Redesigning a nanobody against chalcone-flavanone isomerase

Our target is chalcone-flavanone isomerase from Saussurea medusa.

Here is its sequence: MAPPPSSTSIQVESIVFPPSVKPPGATTTLFLGGAGVRGMEIQGNFVKFTGIGVYLEDKAIPSLAVKWKGKTAAELTDSVQFYRDIVTGPFEKFSQVTMILPLTGKQYSEKVSEMCIGVWKAQGTYTDADTATIEKFLEVFKDENFLPGSSILFTTSPTGSLTISFSKDGNIPEAATVVLENRKLAQTVIESVIGEHGVSPEAKQSLASRLSDFMTQFDEKATANVESQIGL

And here is the starting nanobody, numbered sequentially along the chain: EVQLLESGGGEVQPGGSLRLSCAASGFTLEFYFMSWYRQAPGKQREWVSVILLAGITFYAESVKGRFTISRDNAKNTLYLQMSSLRAEDTAVYYCAKLDETSTGKIQLYWGQGTLVTVKP

Co-folded model of the target and the binder:
Amino acid sequence: MAPPPSSTSIQVESIVFPPSVKPPGATTTLFLGGAGVRGMEIQGNFVKFTGIGVYLEDKAIPSLAVKWKGKTAAELTDSVQFYRDIVTGPFEKFSQVTMILPLTGKQYSEKVSEMCIGVWKAQGTYTDADTATIEKFLEVFKDENFLPGSSILFTTSPTGSLTISFSKDGNIPEAATVVLENRKLAQTVIESVIGEHGVSPEAKQSLASRLSDFMTQFDEKATANVESQIGL
Amino acid sequence: EVQLLESGGGEVQPGGSLRLSCAASGFTLEFYFMSWYRQAPGKQREWVSVILLAGITFYAESVKGRFTISRDNAKNTLYLQMSSLRAEDTAVYYCAKLDETSTGKIQLYWGQGTLVTVKP
């Protein structure tokens, strides 16, 4: 059995993402896969809205290594399928969205809901059950106000649960706000960050670079462990 | 249906003031970035100002300190307060809604415009 990967913190603006966390809805401690800013170029000004940290269960490394070990960070960054394998992989995922600029829960959730519905309609997969899920999602956020430094926390289970939690100060809370059972929503939320049209190119690049290293590190530790067991 | 209806344009002397309004319908203005653009005769349309979701504003250098973008969410209306007007501010002024498509492209929805004329 290979030891878990060693991960370091990442700073995005004034936000520090710790190397590991155990958020509500996770069954184990998750390691920091990557982080980056969500921003937009507006008439010569790059406006930063949030810092986003993406965390993965340690099983993600051996799972992804089957196909992706040996690829450079650049090759991984350019691969739509690499990120798709993360989104759909059989491991826990966690996204921490920390505010740089304030937003209301209504503003955030309306934008995310519009994106989800747009994607599902384009795929031809939008159903009445999805409408009900979106209504629950909007209700969760309706009275929230997110000041700078506060966080929205999304934990995605491999079984299709989305656990939503809020933090006013960046600390990981012990209890979830809600659990929504909709695989499509759970996957779409993380795909919005790291998918083909993901909102944080910096987070995608960070994830590719760090996972490339972690897959190499996993292989070296696995090899050393086998050699130790057989006296080499 | 998205509609943007500008008003408040007119003739004004140099140094004067005007307030432009943009009544929005078919969407909730509060949830979108909103902008003003202008187009002088024979020129390309140029950006003037933007207001973000949290009320943070940015201005083109040529209007900074003279123009103020604002909104009234209860009236679903965007405003441009213009002061210290100059001849070069003469243009048709357009309200714009910034929309991001599902493919990540930025798309602008425009109103019909309102003419501001600053006498030479």

Every structure and every shift in binding you will meet is computed, not measured.

We begin with L52V, using the starting nanobody as our template. Leu52, in CDR2, rests against the target's Ile42 and Val47. By the score, the design is level with the template, so we keep leucine. Valine only grazes Ile42, which suggests that full packing at this spot is dispensable.

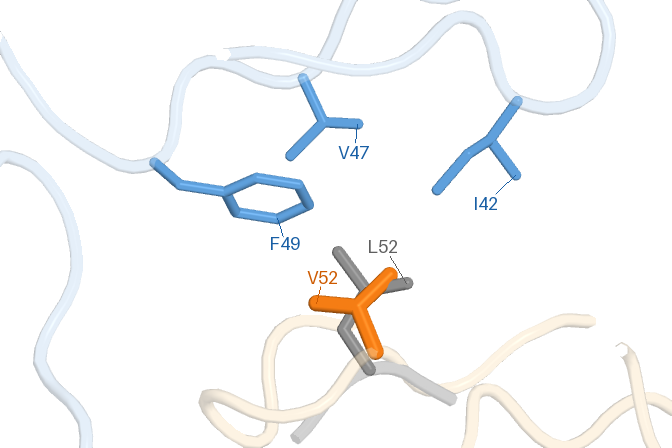
L52V beside the target's Ile42, Val47 and Phe49, with the old side chain in gray, the new one in orange and target residues in blue. Dashes in these pictures mark polar contacts in a single prediction; the discussion ignores those that don't recur across predictions.

Next door, we try L53D. Leu53 lies against the target's Leu103 and Gln107, and its backbone hydrogen-bonds to that glutamine. This design is inferior by the score, and we set it aside. It yields no reliable pose, so we can only suspect that a charge is unwelcome beside the nonpolar Leu103.

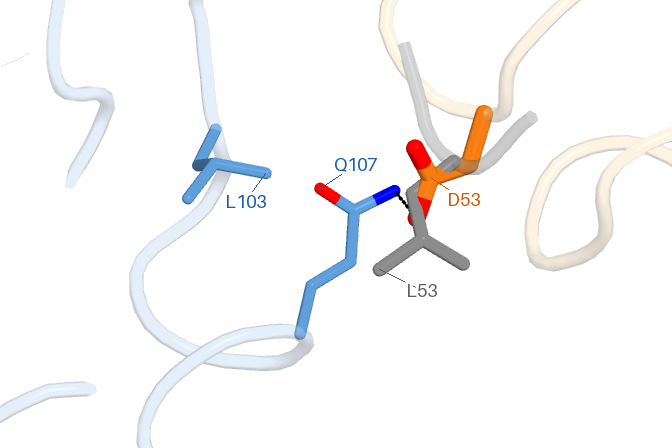
L53D with the target's Leu103 and Gln107.

L53P replaces the same leucine, with the same contacts at stake. The result is inferior by the score, and the template stands. Again the binder cannot be placed with confidence. Proline restricts the backbone, perhaps in a way this template accommodates poorly.

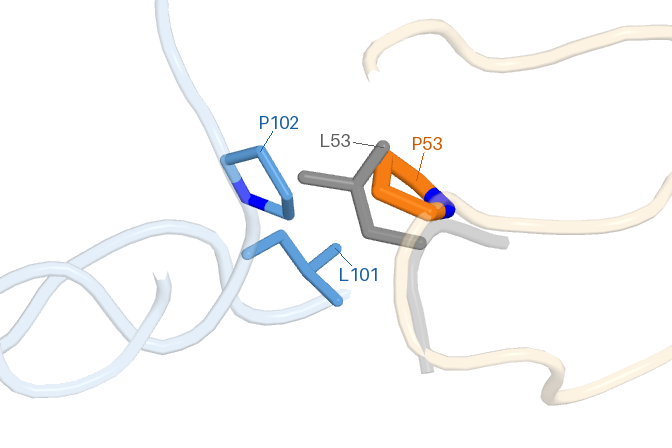
L53P near the target's Leu101 and Pro102, with the old binder overlaid on the new pose.

Now to CDR3, for L108E. Leu108 has no lasting contact with the target. The design proves superior by the score and becomes our template. Glu108 makes no lasting contact either, but the binder's Glu100 now packs against the target's Met40, and its Thr103 against the target's His197. The effect may be indirect, through how the loop sits; contacts at position 108 do not explain it.

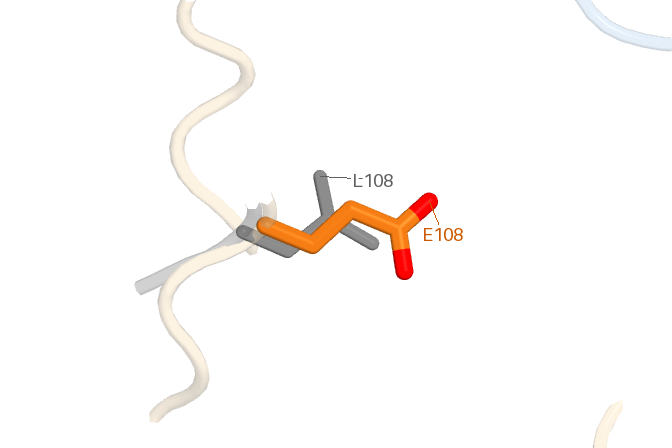
L108E, with no target residue near enough to draw.

On this new template, we return to L53P. The leucine still meets the target's Leu103 and Gln107, with its backbone bonded to the latter. By the score, the mutant is far inferior, and we drop it. With no trustworthy pose, we can only infer that these surroundings do not tolerate the lost packing or the stiffer backbone.

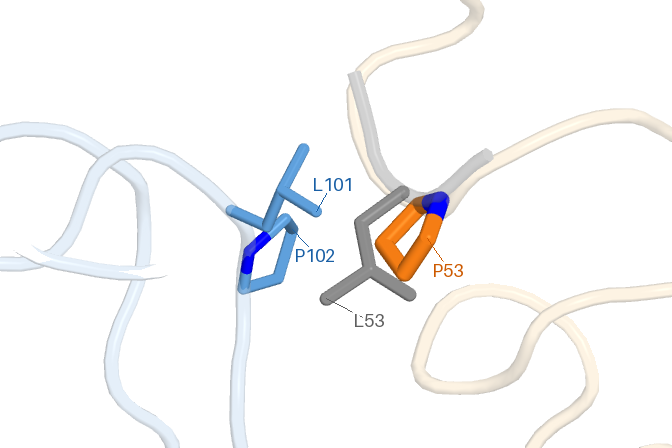
L53P near the target's Leu101 and Pro102, with the previous binder superimposed on the new pose.

T103S removes a methyl group from a CDR3 threonine that leans on the target's His197. The score is essentially unchanged, so threonine stays. Serine just brushes the target's His197 and Gly198, while the binder's Ser102 picks up packing and a hydrogen bond with that histidine. One neighbour may be covering for the other.

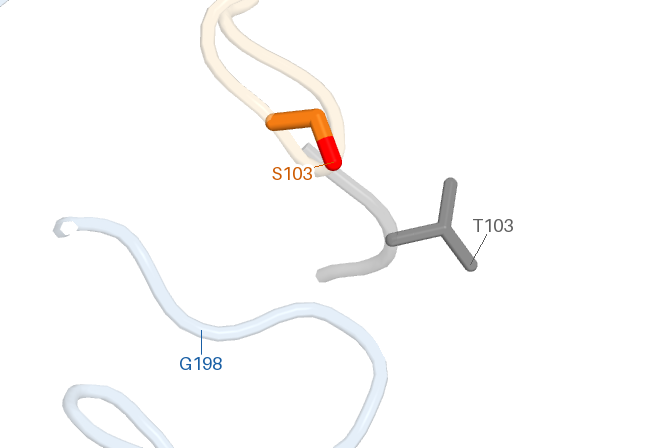
T103S by the target's Gly198, with the old binder overlaid on the new pose.

Now consider a pair, F58L+I106P. Phe58, in CDR2, touches the target's Val47, and Ile106, in CDR3, touches its Met40. Together the mutations are superior by the score, and both go forward. Leu58 hardly reaches Val47, while Pro106 keeps the Met40 contact. The binder's Leu98, Glu100 and Ser102 gain packing on the target's Met40, Phe49 and His197, respectively, although some contacts outside CDR3 disappear, including a hydrogen bond from framework Tyr37 to the target's Gln43. Proline may hold CDR3 in a useful shape, but we cannot assign the credit to either mutation.

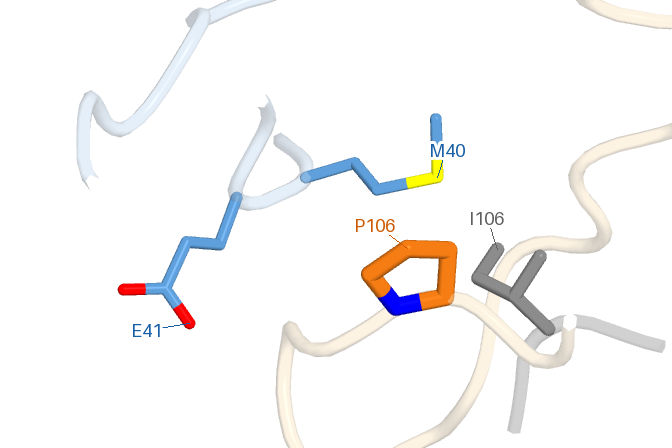
I106P with the target's Met40 and Glu41.

Our next mutation is G104Y. Gly104, in CDR3, makes a backbone-to-backbone hydrogen bond with the target's Glu41. Here the score rates the design superior, and we adopt it. Tyrosine preserves that bond and packs against the target's Val37, Arg38, Gly39, Phe46 and Pro201. It also hydrogen-bonds to the target's backbone at Val37 and Glu202. The likely explanation is that a broad ring with a polar tip covers surface that glycine left bare, while reaching backbone partners beyond it.

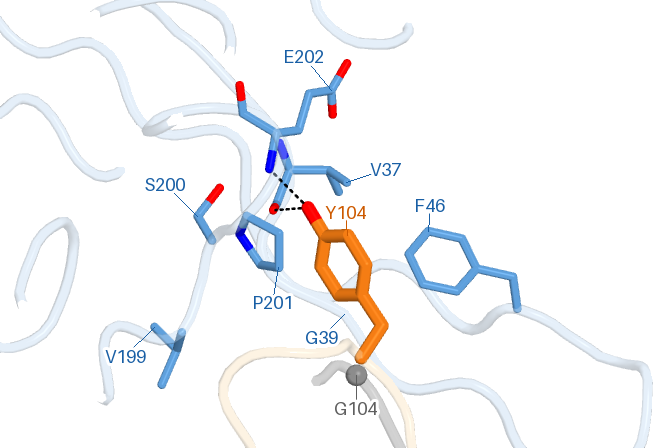
G104Y among target residues including Val37, Gly39, Phe46, Pro201 and Glu202.

Over in CDR1, we have F31I. Phe31 lies along a target helix, against Lys106, Gln107 and Glu110. The design is slightly superior by the score, enough to become the template. Isoleucine keeps Gln107 and Glu110 and trades Lys106 for Lys111. Meanwhile the binder's Glu30 gains a salt bridge to Lys106 and packing on Gln107, and its Tyr32 settles against the target's Glu114. A smaller side chain may let the neighbours fit the helix a little more closely.

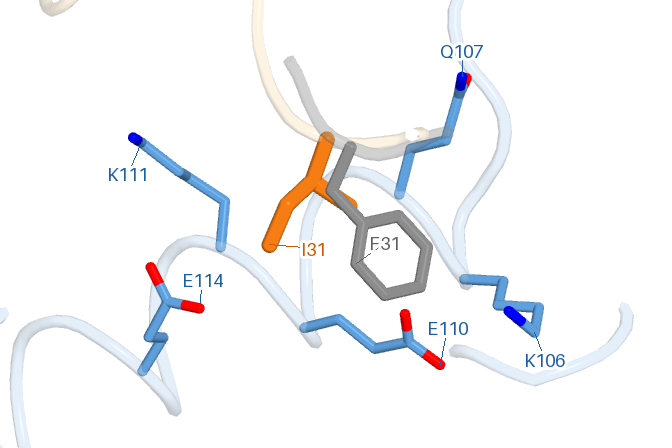
F31I alongside the target's Lys106, Gln107, Glu110, Lys111 and Glu114.

A54S adds a hydroxyl to the CDR2 alanine that sits on the target's Pro102. It comes out about even by the score, and we retain alanine. Serine touches the same proline, so either small side chain seems to serve.

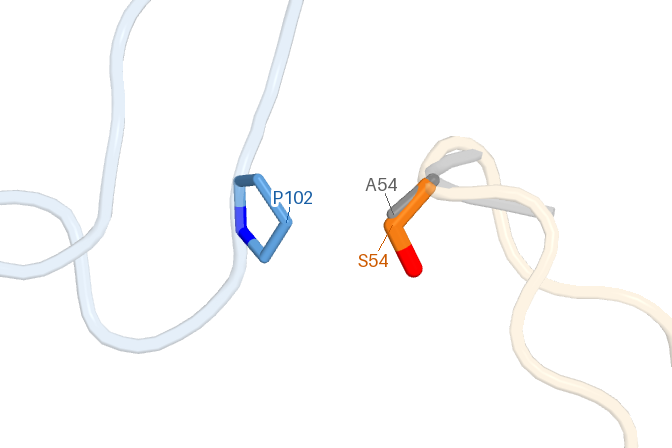
A54S with the target's Pro102.

What about Y104S? Tyr104 spans the target's Val37 to Gly39, Phe46 and Pro201, with hydrogen bonds to Val37, Glu41 and Glu202. This design is far inferior by the score, so tyrosine stays. Serine holds no stable contact, and the whole binder shifts its pose. A hydroxyl alone is apparently no substitute: with both glycine and serine trailing tyrosine, the ring's size and reach look important.

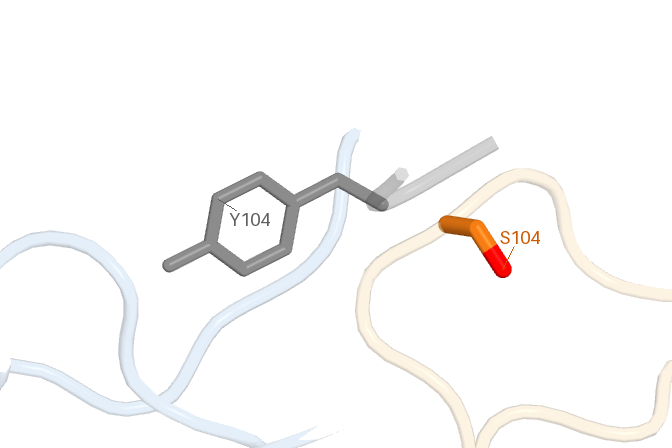
Y104S, with the old binder overlaid on the new pose and no target residue close enough to draw.

E30D+T103S trims two side chains. Glu30 forms a salt bridge with the target's Lys106, meets Gln107 through packing and a backbone hydrogen bond, and sits near the like-charged Glu110. Thr103 by now only skims the target's Pro201. The score hardly moves, and neither mutation is kept. Asp30 loses the salt bridge and packing but retains the backbone bond and the nearby negative charge, while Ser103 behaves like threonine. That salt bridge may therefore contribute little, although the pair could mask opposing effects.

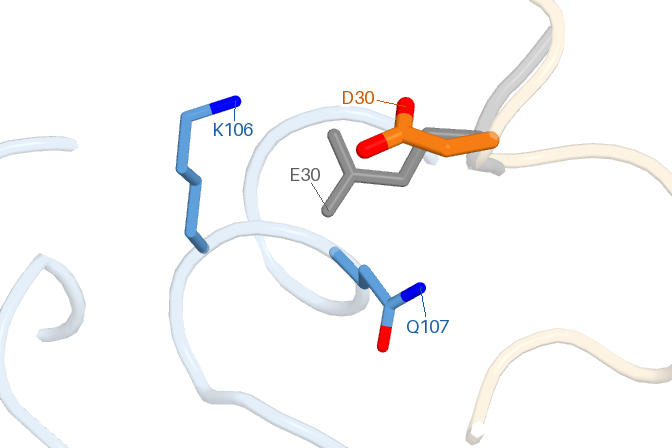
E30D with the target's Lys106 and Gln107.

Then comes F33P+L53P. Phe33, in CDR1, contacts the target's Met40 and Phe49. Leu53 touches the target's Leu103 and bonds through its backbone to Gln107. By the score, this pair is superior, and it becomes the template. Pro33 keeps only Met40, and Pro53 only the backbone bond. Elsewhere, the binder's Thr28 gains a backbone hydrogen bond to the target's Glu114, and its Leu98 reaches the target's Ile42.

Remember that L53P alone was inferior on two earlier templates. Pro33 might accommodate it, or the mutations adopted in between might. By this point Leu53 had also lost its packing on Gln107, so perhaps there was less to give up. These designs cannot separate the possibilities, and neither proline gets individual credit.

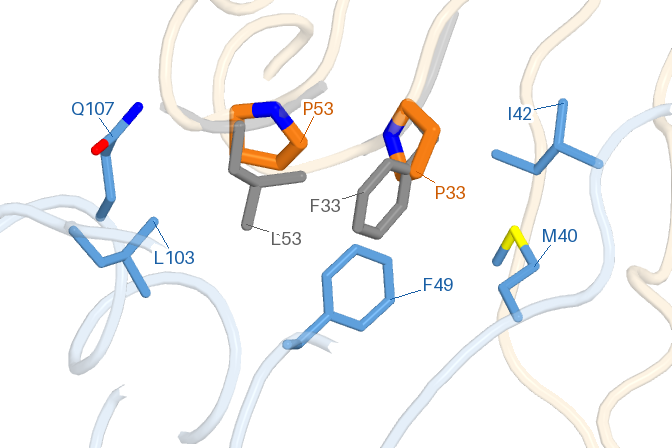
F33P+L53P with the target's Met40, Ile42, Phe49, Leu103 and Gln107.

With proline now beside it, we revisit position 54 through A54S. The alanine still rests on the target's Pro102. Design and template are comparable by the score, so alanine remains. Serine keeps that contact, while the binder's Ile56 loses touch with the target's Leu101. The hydroxyl seems to offer no net benefit in either setting.

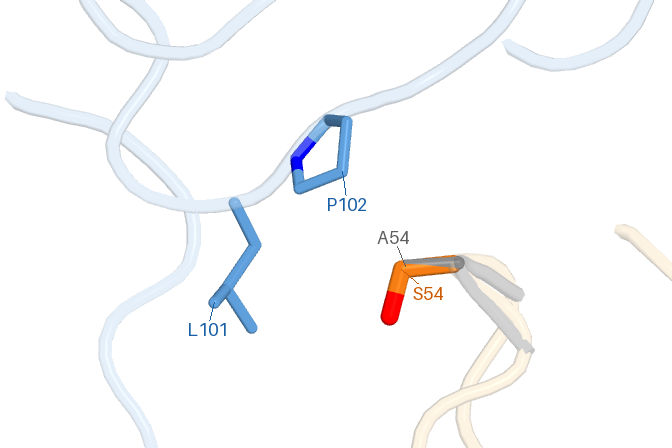
A54S beside the target's Leu101 and Pro102.

S102H enlarges a CDR3 residue that packs against the target's His197. The score shows no real difference, and we stay with serine. Histidine meets the same partner, suggesting that the extra bulk finds little to do.

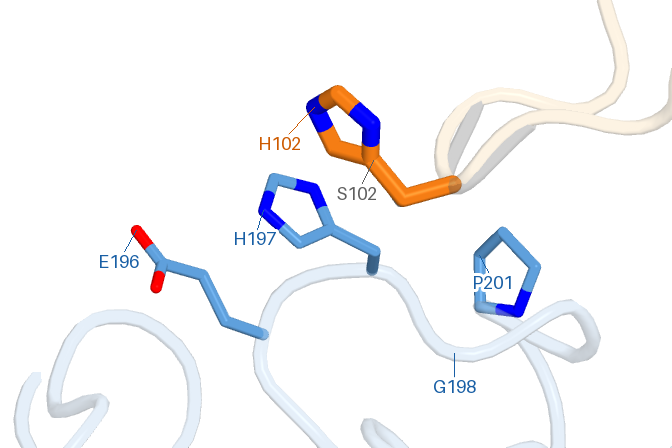
S102H near the target's Glu196, His197, Gly198 and Pro201.

T28K puts a positive charge into CDR1, where the backbone of Thr28 hydrogen-bonds to the target's Glu114. This one is on a par with the template by the score and is not adopted. In place of that bond, lysine makes packing and a salt bridge with the target's Glu110, but it also approaches the target's Lys106. The attraction may be offset by that repulsion and the lost bond.

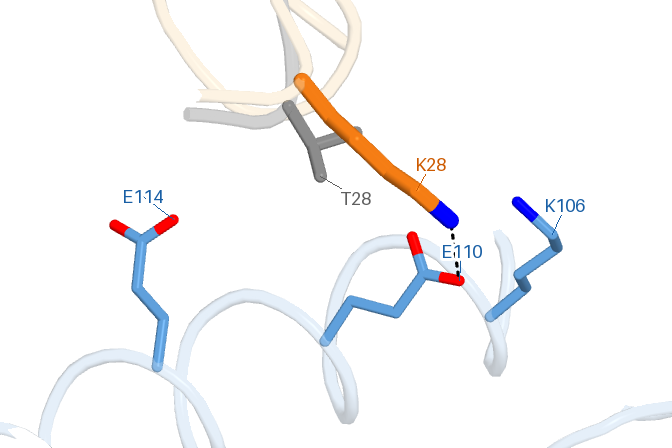
T28K with the target's Lys106, Glu110 and Glu114.

So our best design carries F31I+F33P+L53P+F58L+G104Y+I106P+L108E. It is far superior to the starting nanobody by the score, and its interface is predicted with confidence.

Here is its sequence: EVQLLESGGGEVQPGGSLRLSCAASGFTLEIYPMSWYRQAPGKQREWVSVILPAGITLYAESVKGRFTISRDNAKNTLYLQMSSLRAEDTAVYYCAKLDETSTYKPQEYWGQGTLVTVKP

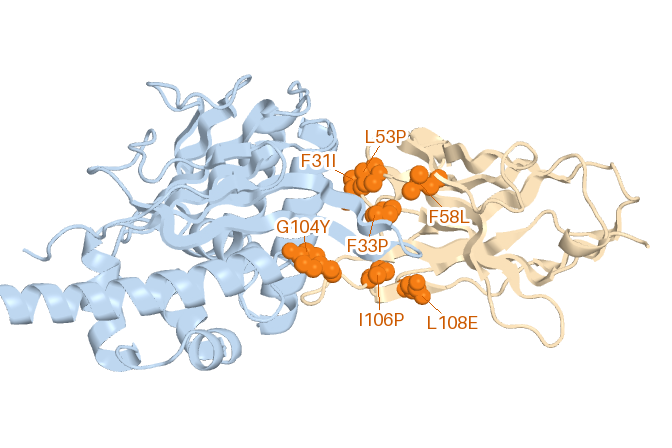
The whole final complex, with the target in pale blue, the binder in pale orange and the side chains that differ from the start as orange spheres.

What, then, does this target want from a binder? Most clearly, the predictions favor tyrosine at binder position 104, a large ring with a polar tip that links the target's strand around Val37 to its Pro201 and Glu202. They also favor nonpolar cover for the target's Met40 and Ile42, supplied here by the binder's Pro33, Val50, Leu98 and Pro106. Beside that patch, the binder's acidic Glu100 pairs with the target's Arg38 and Lys111 in the model, although we never vary it.

Along the target helix from Lys106 to Glu114, the predictions slightly prefer isoleucine to phenylalanine at binder position 31, with hydrogen bonds coming from Tyr32 and the backbone at positions 28, 30 and 53. A small residue suffices at binder position 54, and glutamate is favored over leucine at 108 despite having no steady contact. The substitutions tried at 28, 30, 52, 102 and 103 make little difference.

As for what to avoid, the predictions argue against a small residue at 104 and, on the starting template, aspartate at 53. Proline at 53 is favored only in company with Pro33 and the other adopted mutations, so carry it over with that company.